Fitting a Helical Minibinder to a bAvd-like Protein

The chemical problem at this site was how to cover a helical surface on which greasy side chains lay among polar and charged ones. Burying hydrocarbon is generally favorable, but a polar group stripped of its water needs a new partner. The target was a bAvd-like domain-containing protein from Clostridium sp. CAG:245_30_32, possibly a single domain of it, and the binder was a 92-residue miniprotein.

Target sequence: MPRTEKFNIGNEFKSVMYKTLENILYINKVEISKRMYYLNLIDALLSTQRVMLRLMVKNRWIDEKKFRVSMEMLYEIGKILGGLIKQYAKNNKK

Starting binder sequence: DLDELEFLIKPGRLAIRTARLLYYMDEGDNEDYIDDPDGNESYRIKQRERREKFEEMIEESEEEVKEGQKEQDEKKKKKEKKKKKKKKKKKK

Predicted complex (target, then binder):
């Protein structure tokens, strides 16, 4: 039972990660008017990833080192995304 | 346009870092798939194909980021050369 839940949550996390990556790669391929939509969607997906990592470490499906390193990577991703959102919002207010 | 180049570079950097996190998390899962008692061979093949596809897309993004950065650096050097020529003519 614990192995089945670990397998399902791991697959869910990978699915979220792949969807996140797909949407990021789509930013430069969509119309300028649609870019903010995808940026906000990616931001929501990052929040989902943070919750999933906390669930995984709480249930000991990942160890503390993997959790800490992963959260640091997510923090850096969030900083880049936040800067991109601010830059795009600034350019489109006019 | 420098702003346009930055918008290309930043999504590429975002994609690369996201892919690195995905690969980091995926390392342990490969061992679990080897020991899968349910025989989910179709699932493992699907995951391998998805990973390979995204690796190709990431490599393309890395090339675009490198080309964008190179172009941005060349424009900065060209702008500085113009400034130096202007200063030289003003002195004469």
């Amino acid at each position: 039972m614990p192995r089945t839940e670990k397998f399902n949550i791991g697959n869910e996390f990978k699915s979220v990660m792949y969807k996140t990556l797909e949407n990021i790669l789509y930013i430069n391929k969509v119309e300028i008017s649609k870019r903010m939509y995808y940026l906000n969607l990616i931001d929501a997906l990052l929040s989902t990833q943070r919750v999933m990592l906390r669930l995984m470490v709480k249930n000991r499906w990942i160890d503390e080192k993997k959790f800490r390193v992963s959260m640091e990577m997510l923090y850096e991703i969030g900083k880049i995304l936040g800067g991109l959102i601010k830059q795009y919002a600034k350019n489109n207010k006019k | 346009d420098l702003d346009e180049l930055e918008f290309l570079i930043k999504p590429g950097r975002l994609a690369i870092r996201t892919a690195r996190l995905l690969y980091y998390m995926d390392e342990g899962d490969n061992e679990d798939y080897i020991d899968d008692p349910d025989g989910n061979e179709s699932y493992r093949i699907k995951q391998r194909e998805r990973r390979e596809k995204f690796e190709e897309m990431i490599e393309e993004s890395e090339e675009e980021v490198k080309e964008g950065q190179k172009e941005q650096d060349e424009k900065k050097k060209k702008k500085e050369k113009k400034k130096k020529k202007k200063k030289k003519k003003k002195k004469k």

All structures and binding effects here were computed, not measured. Each mutant was built on the best design so far, called the template, and its mutations were carried forward only if it improved on that design. Mutations always refer to the binder.

The first mutant combined L8→W, K10→D and L21→M in helix 1 with S61→A in helix 2. The starting binder had no reliable placement on the target, so the old residues had no assignable contacts. With these mutations, the binder was predicted to bind about as before. It still lacked a defined position, leaving nothing to interpret, and the template stayed.

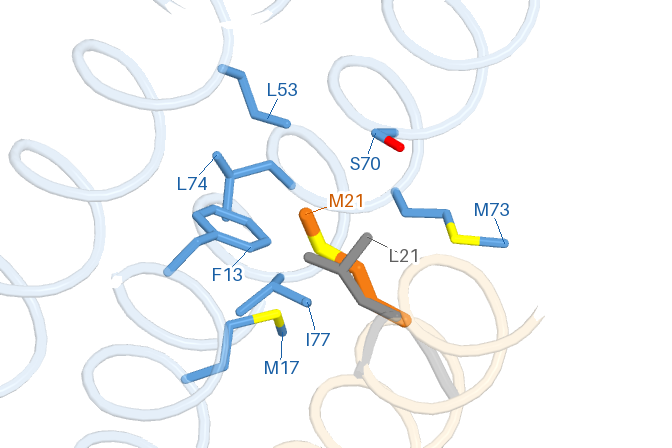
L21→M near target F13, M17, M73 and I77, with the old side chain gray, the new one orange and target residues blue. These views use one predicted model apiece and draw its polar contacts as dashes; the description keeps to bonds found in a majority of the models.

Next came Y24→I in helix 1 and R51→Q in helix 2, again at positions without known partners. Compared with the template, the pair produced looser predicted binding and was dropped. No trustworthy complex was available to explain why.

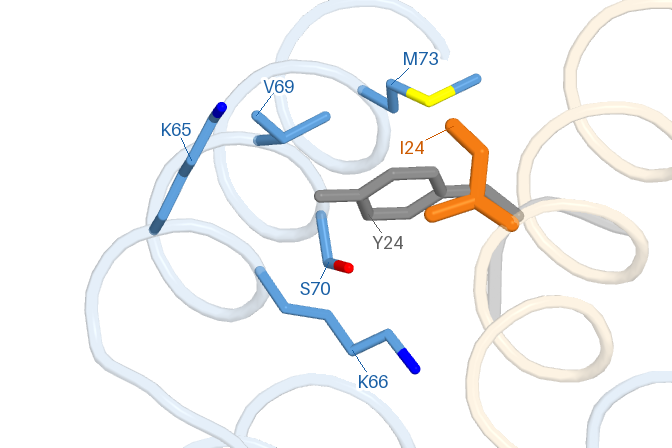
Y24→I beside target K66, V69, S70 and M73.

R17→Q and T18→Q changed neighbors in helix 1 whose contacts were likewise undefined. Under these mutations, predicted affinity went up, and the mutant became the template. The binder now had a credible placement. Its Q17 lay against target I80, while its Q18 nestled among target T20, L21, I24 and I77 and hydrogen-bonded to target Q49. The longer reach at position 18 may have helped seat the helix, although removing the arginine could also have mattered.

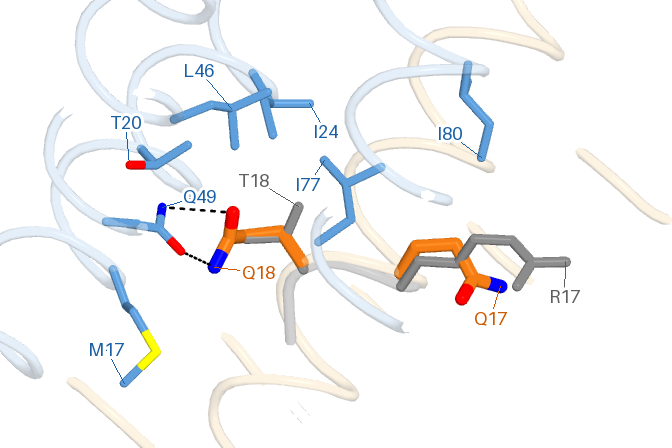
T18→Q and R17→Q with target T20, I24, Q49, I77 and I80.

Q17→E and Y43→F altered the glutamine on target I80 and a helix 2 tyrosine that hydrogen-bonded to target N11. The computed result was parity with the template, which was retained. Binder E17 rested on target I77, and binder F43, lacking the hydroxyl, had no lasting contact. The lost hydrogen bond may have been worth little, as is common where water competes.

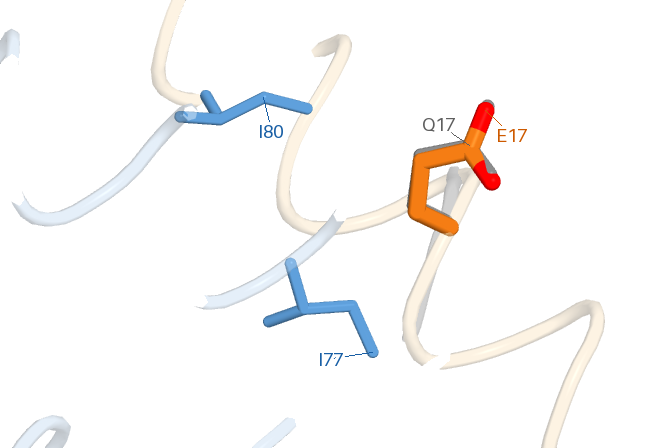
Q17→E alongside target I77 and I80.

L21→F, L22→D and M25→A changed a nonpolar cluster on helix 1. Binder L21 had touched target M17, S70, M73, L74 and I77; binder L22, target M17 and Y18; and binder M25, target F13, M17, L53 and K66. Once mutated, the binder was predicted to bind far more loosely, and the template stood. The mutant could no longer be placed reliably. A carboxylate against a greasy surface and a gap left by methionine were plausible causes, but no mutation was tested alone.

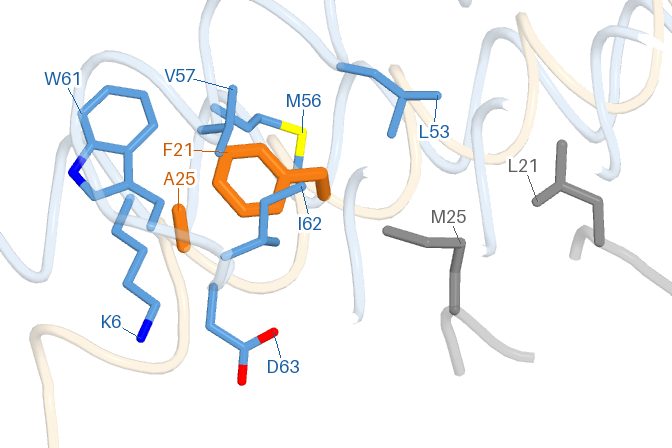
M25→A and L21→F laid onto the template's pose, with target L53, M56, V57, W61 and I62.

E6→V and L14→W replaced a helix 1 glutamate that grazed target Q87 and a leucine set among target I24, I77, I80 and L81. Relative to the template, they produced weaker modelled binding and were discarded. The complex again became uncertain. Tryptophan may have been too bulky for the aliphatic space that leucine filled, though valine, a poorer helix former than glutamate, could have contributed.

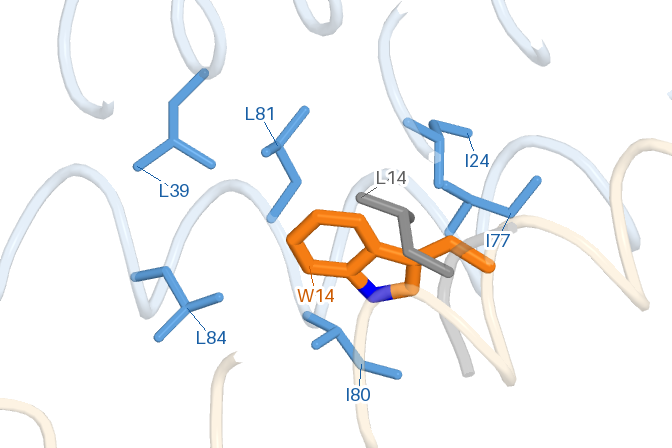
L14→W among target I24, I77, I80, L81 and L84.

The next mutant carried P11→N, L22→T and R50→M. Binder P11 had lain against target I27, N28 and L84, binder L22 against target M17 and Y18, and binder R50, in helix 2, against target Y18. Predicted affinity rose, and all three mutations entered the template. Binder N11 hydrogen-bonded to target N28 and the backbone of target I24, while the other two positions kept their partners. Elsewhere, binder E4 gained a salt bridge to target R35 and binder L14 reached target L84, although binder F7 left target Y88. Exchanging a helix-distorting proline for a hydrogen-bonding amide was an attractive explanation, but its share could not be separated.

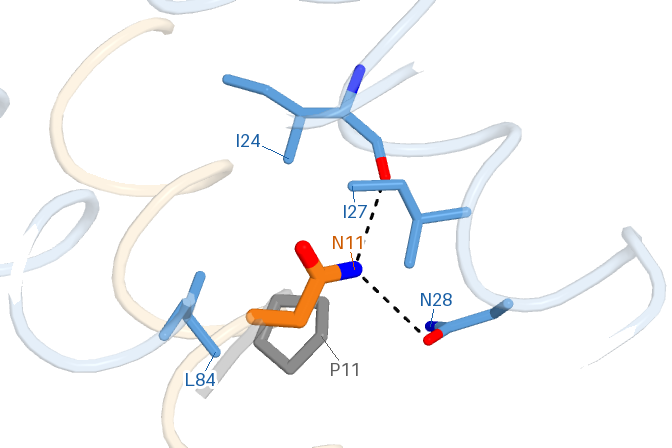
P11→N with target I24, I27, N28 and L84.

A15→I, Q17→N and E64→D followed. Binder A15 had rested on target L25 and binder Q17 on target I80, while E64 in binder helix 2 only brushed target N28. The predicted result was a loss relative to the template, so none was kept. Binder I15 touched target L21, I24 and L25, but the shorter N17 only skimmed the target and D64 had no stable partner. Binder N11 also lost target L84, and binder L21 lost target M17. Added bulk at position 15 may have propped the helix away, showing how a local gain in contact can carry a distant cost.

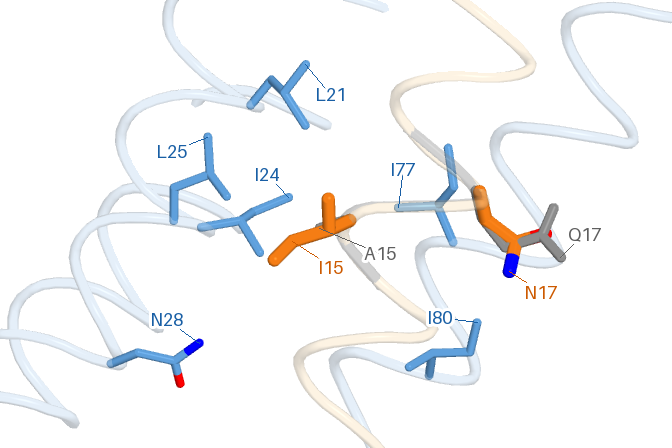
A15→I and Q17→N near target L21, I24, L25, I77 and I80.

L8→Y, R20→N and Y24→L all fell in helix 1. Binder L8 had grazed target N28 and R35, and binder R20 target M73, whereas binder Y24 had covered target K66, V69 and M73, with a backbone hydrogen bond to that lysine. With these mutations in place, the binder was expected to bind much more loosely, and the template was unchanged. No dependable placement remained. Loss of the broad tyrosine ring was a reasonable suspect, since the earlier mutant containing Y24→I had also fared worse, but both carried other mutations.

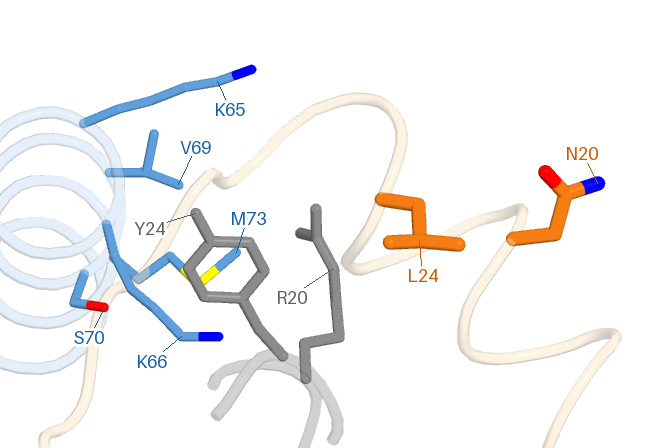
Y24→L and R20→N superimposed on the template's pose, beside target K66, V69 and M73.

F7→P, N11→L and Q17→R were tried together. Binder F7 had contacted target I27, R35, L84 and Q87, binder N11 had hydrogen-bonded to target I24 and N28, and binder Q17 had touched target I80. Against the template, the set produced far looser predicted binding and was rejected. The binder's position became undefined. Proline probably disturbed the helix while removing an aromatic surface, and a leucine side chain could not supply the amide's hydrogen bonds. Arginine at position 17 had also been present in the poorly placed starting binder.

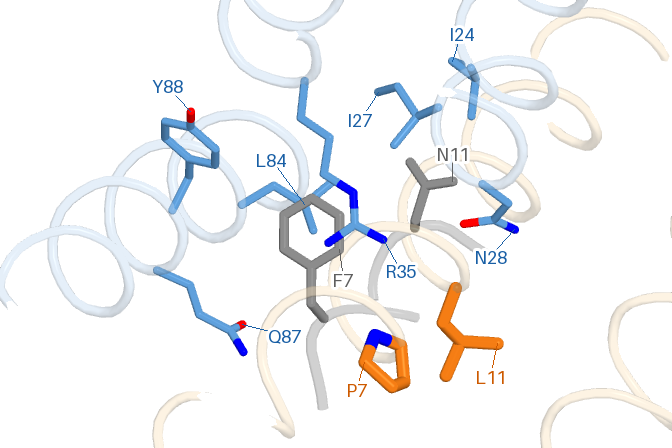
F7→P and N11→L overlaid on the template's pose, with target I27, N28, R35, L84 and Q87.

Another mutant combined E6→K, K10→I, D26→L and E74→K. Binder E6 had touched target Q87, and binder K10 had hydrogen-bonded to that glutamine while lying on target L84. Binder D26 had skimmed target K14 and Y18, and binder E74 had no regular partner. Under these mutations, computed affinity went up, giving a new template. Binder I10 covered target L84 and Q87, and binder L26 met target K14. Binder D3 gained a salt bridge to target K90 and a backbone hydrogen bond to target N91, and binder F7 regained target Y88, though the binder's L14 and L21 lost some packing. A better-seated helix start perhaps outweighed the repulsion between binder K6 and target K90.

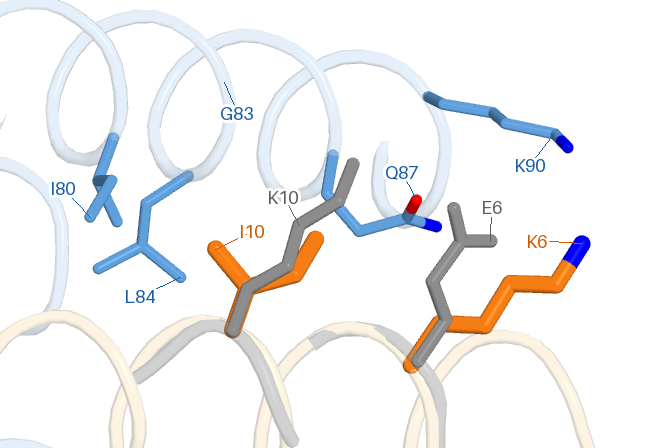
K10→I and E6→K facing target G83, L84, Q87 and K90.

A19→M and D36→E changed a helix 1 alanine with no persistent contact and a loop aspartate that rested on target F7. The modelled result was a gain over the template, and both were adopted. Binder M19 reached target L21, while binder E36 made no steady contact. Binder P37 and M57 also left target F7 and L25, respectively. The flexible methionine may have buried greasy surface beyond the reach of alanine.

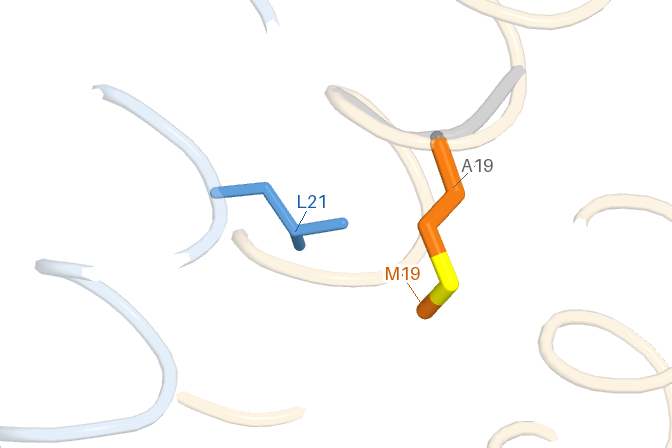
A19→M next to target L21.

A15→G and L26→A shortened two side chains, the first lightly touching target L21, I24 and L25, the second lying on target K14. So altered, the binder was predicted to bind far more loosely, and the template was kept. The binder shifted: its F54 met target L25, but its K6, Q18 and T22 lost packing with target Q87, I24 and Y18, respectively, and its A26 had no stable partner. Glycine's flexibility may have destabilized the middle of the binding helix, with the missing leucine perhaps adding to the cost.

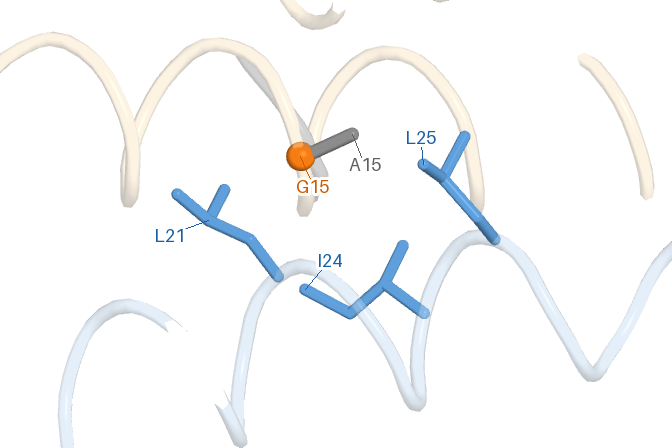
A15→G opposite target L21, I24 and L25.

G28→I in helix 1 came with Q47→N and Q72→Y in helix 2. Of the old residues, only Q47 had a steady contact, a hydrogen bond to target K14. Compared with the template, these mutations produced tighter predicted binding and were carried forward. Binder I28 leaned on target K66, which also gained a salt bridge from binder E31 but lost its backbone hydrogen bond with binder Y24 and its packing with binder M25. Binder I10 and L21 picked up target G83 and M17, respectively. Neither new helix 2 residue engaged the target, so added packing and a firmer helix at position 28 seemed the likeliest reasons.

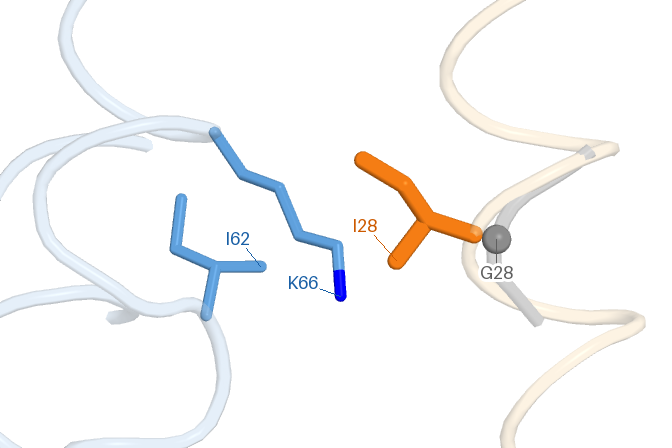
G28→I with target I62 and K66.

L21→F was then paired with K46→E. Binder L21 had sat among target M17, S70, M73, L74 and I77, while K46 in binder helix 2 had no lasting contact. Predicted affinity held about steady, and the template remained. Binder F21 kept the leucine's partners and added target F13, but binder Q18 lost target I77. The site apparently accepted a ring without rewarding it.

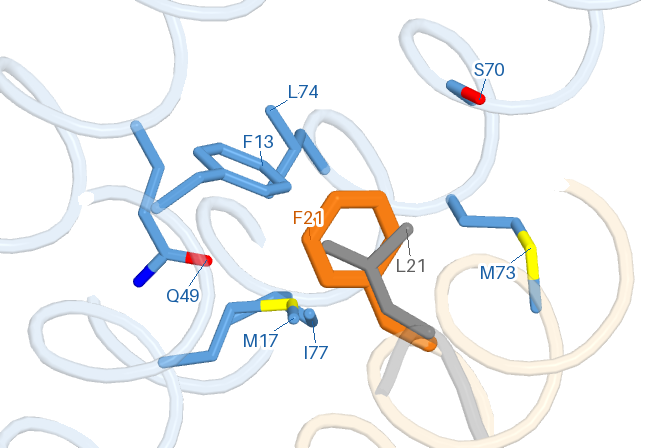
L21→F among target F13, M17, M73, L74 and I77.

L21→F was also combined with R51→I, changing the same well-packed leucine and a helix 2 arginine without a target partner. The calculation gave parity with the template, which again stayed. The ring once more reached target F13 while binder Q18 left target I77. Although the background had changed, these two mutants suggested that the large earlier loss owed more to L22→D or M25→A than to phenylalanine.

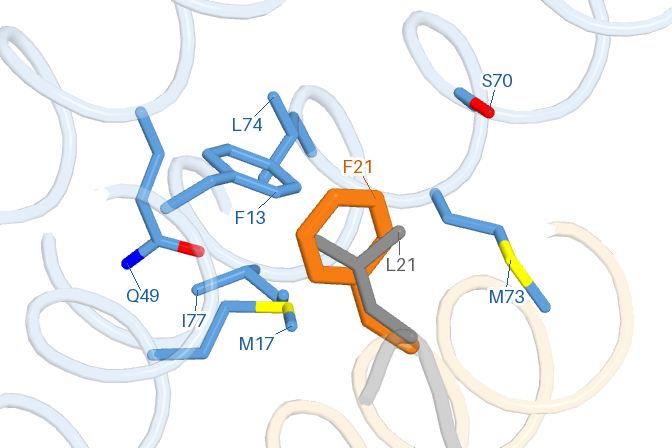
L21→F with target F13, M17, Q49, S70 and I77.

Q17→H and Q18→L replaced the adjacent glutamines. Binder Q17 had touched target E76 and I80, and binder Q18 had contacted target T20, L21, I24 and I77 while hydrogen-bonding to target Q49. With both replaced, the binder was predicted to bind much as before, and neither mutation was kept. Binder H17 added target I77, and binder L18 preserved the packing without the hydrogen bond. Filling the space at position 18 may therefore have mattered more than polarity.

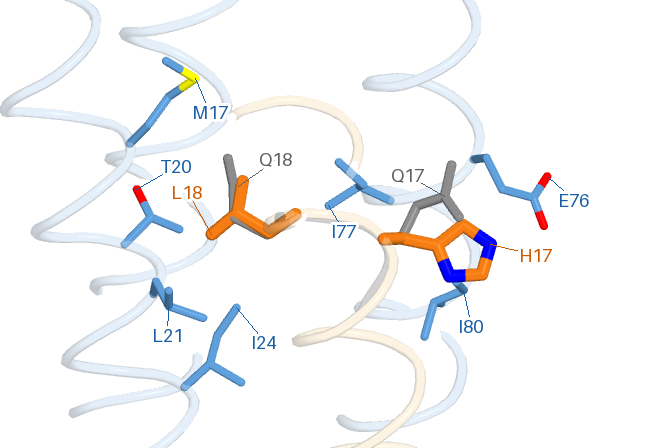
Q18→L and Q17→H near target T20, L21, I24, E76, I77 and I80.

The best design overall was the template established by G28→I, Q47→N and Q72→Y. It also carried E6→K, K10→I, P11→N, R17→Q, T18→Q, A19→M, L22→T, D26→L, D36→E, R50→M and E74→K. It was predicted to bind far better than the starting binder, through a confidently modelled interface.

Final binder sequence: DLDELKFLIINGRLAIQQMRLTYYMLEIDNEDYIDEPDGNESYRIKNREMREKFEEMIEESEEEVKEGQKEYDKKKKKKEKKKKKKKKKKKK

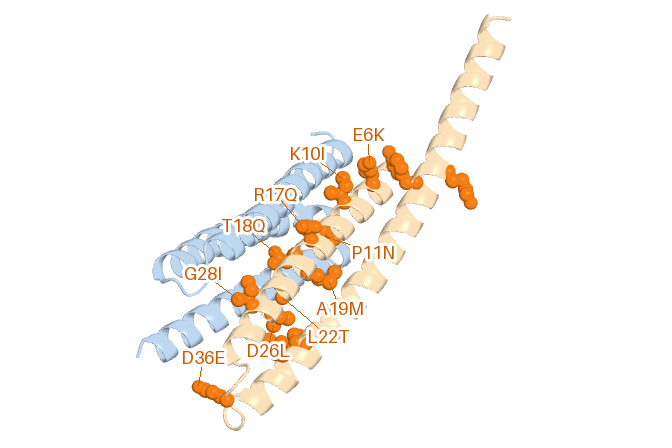
The whole final complex, with the target pale blue, the binder pale orange and side chains that differ from the start as orange spheres.

The predictions favored one continuous helix with a largely nonpolar face. On the binder, that meant aromatic rings at 7 and 24, aliphatic side chains at 10, 14 and 28, methionines at 19 and 25, and leucine or phenylalanine at 21. Asparagine suited binder position 11, beside target N28, while 18 accepted glutamine or leucine, and 17 glutamine, glutamate or histidine. Around this core, binder D3, E4, D29, E31, D32 and E36 ended up paired with target K90, R35, K14, K66, K6 and R3, respectively, suggesting a preference for an acidic rim. Helix 2 played a smaller part, through binder Y43 and F54.

Because mutations came in groups, the warnings were inferences too. The predictions favored binders that avoided proline at 7 or 11, glycine or isoleucine in place of alanine at 15, tryptophan at 14, arginine or asparagine at 17, a carboxylate at 22, and smaller side chains at 24 and 25.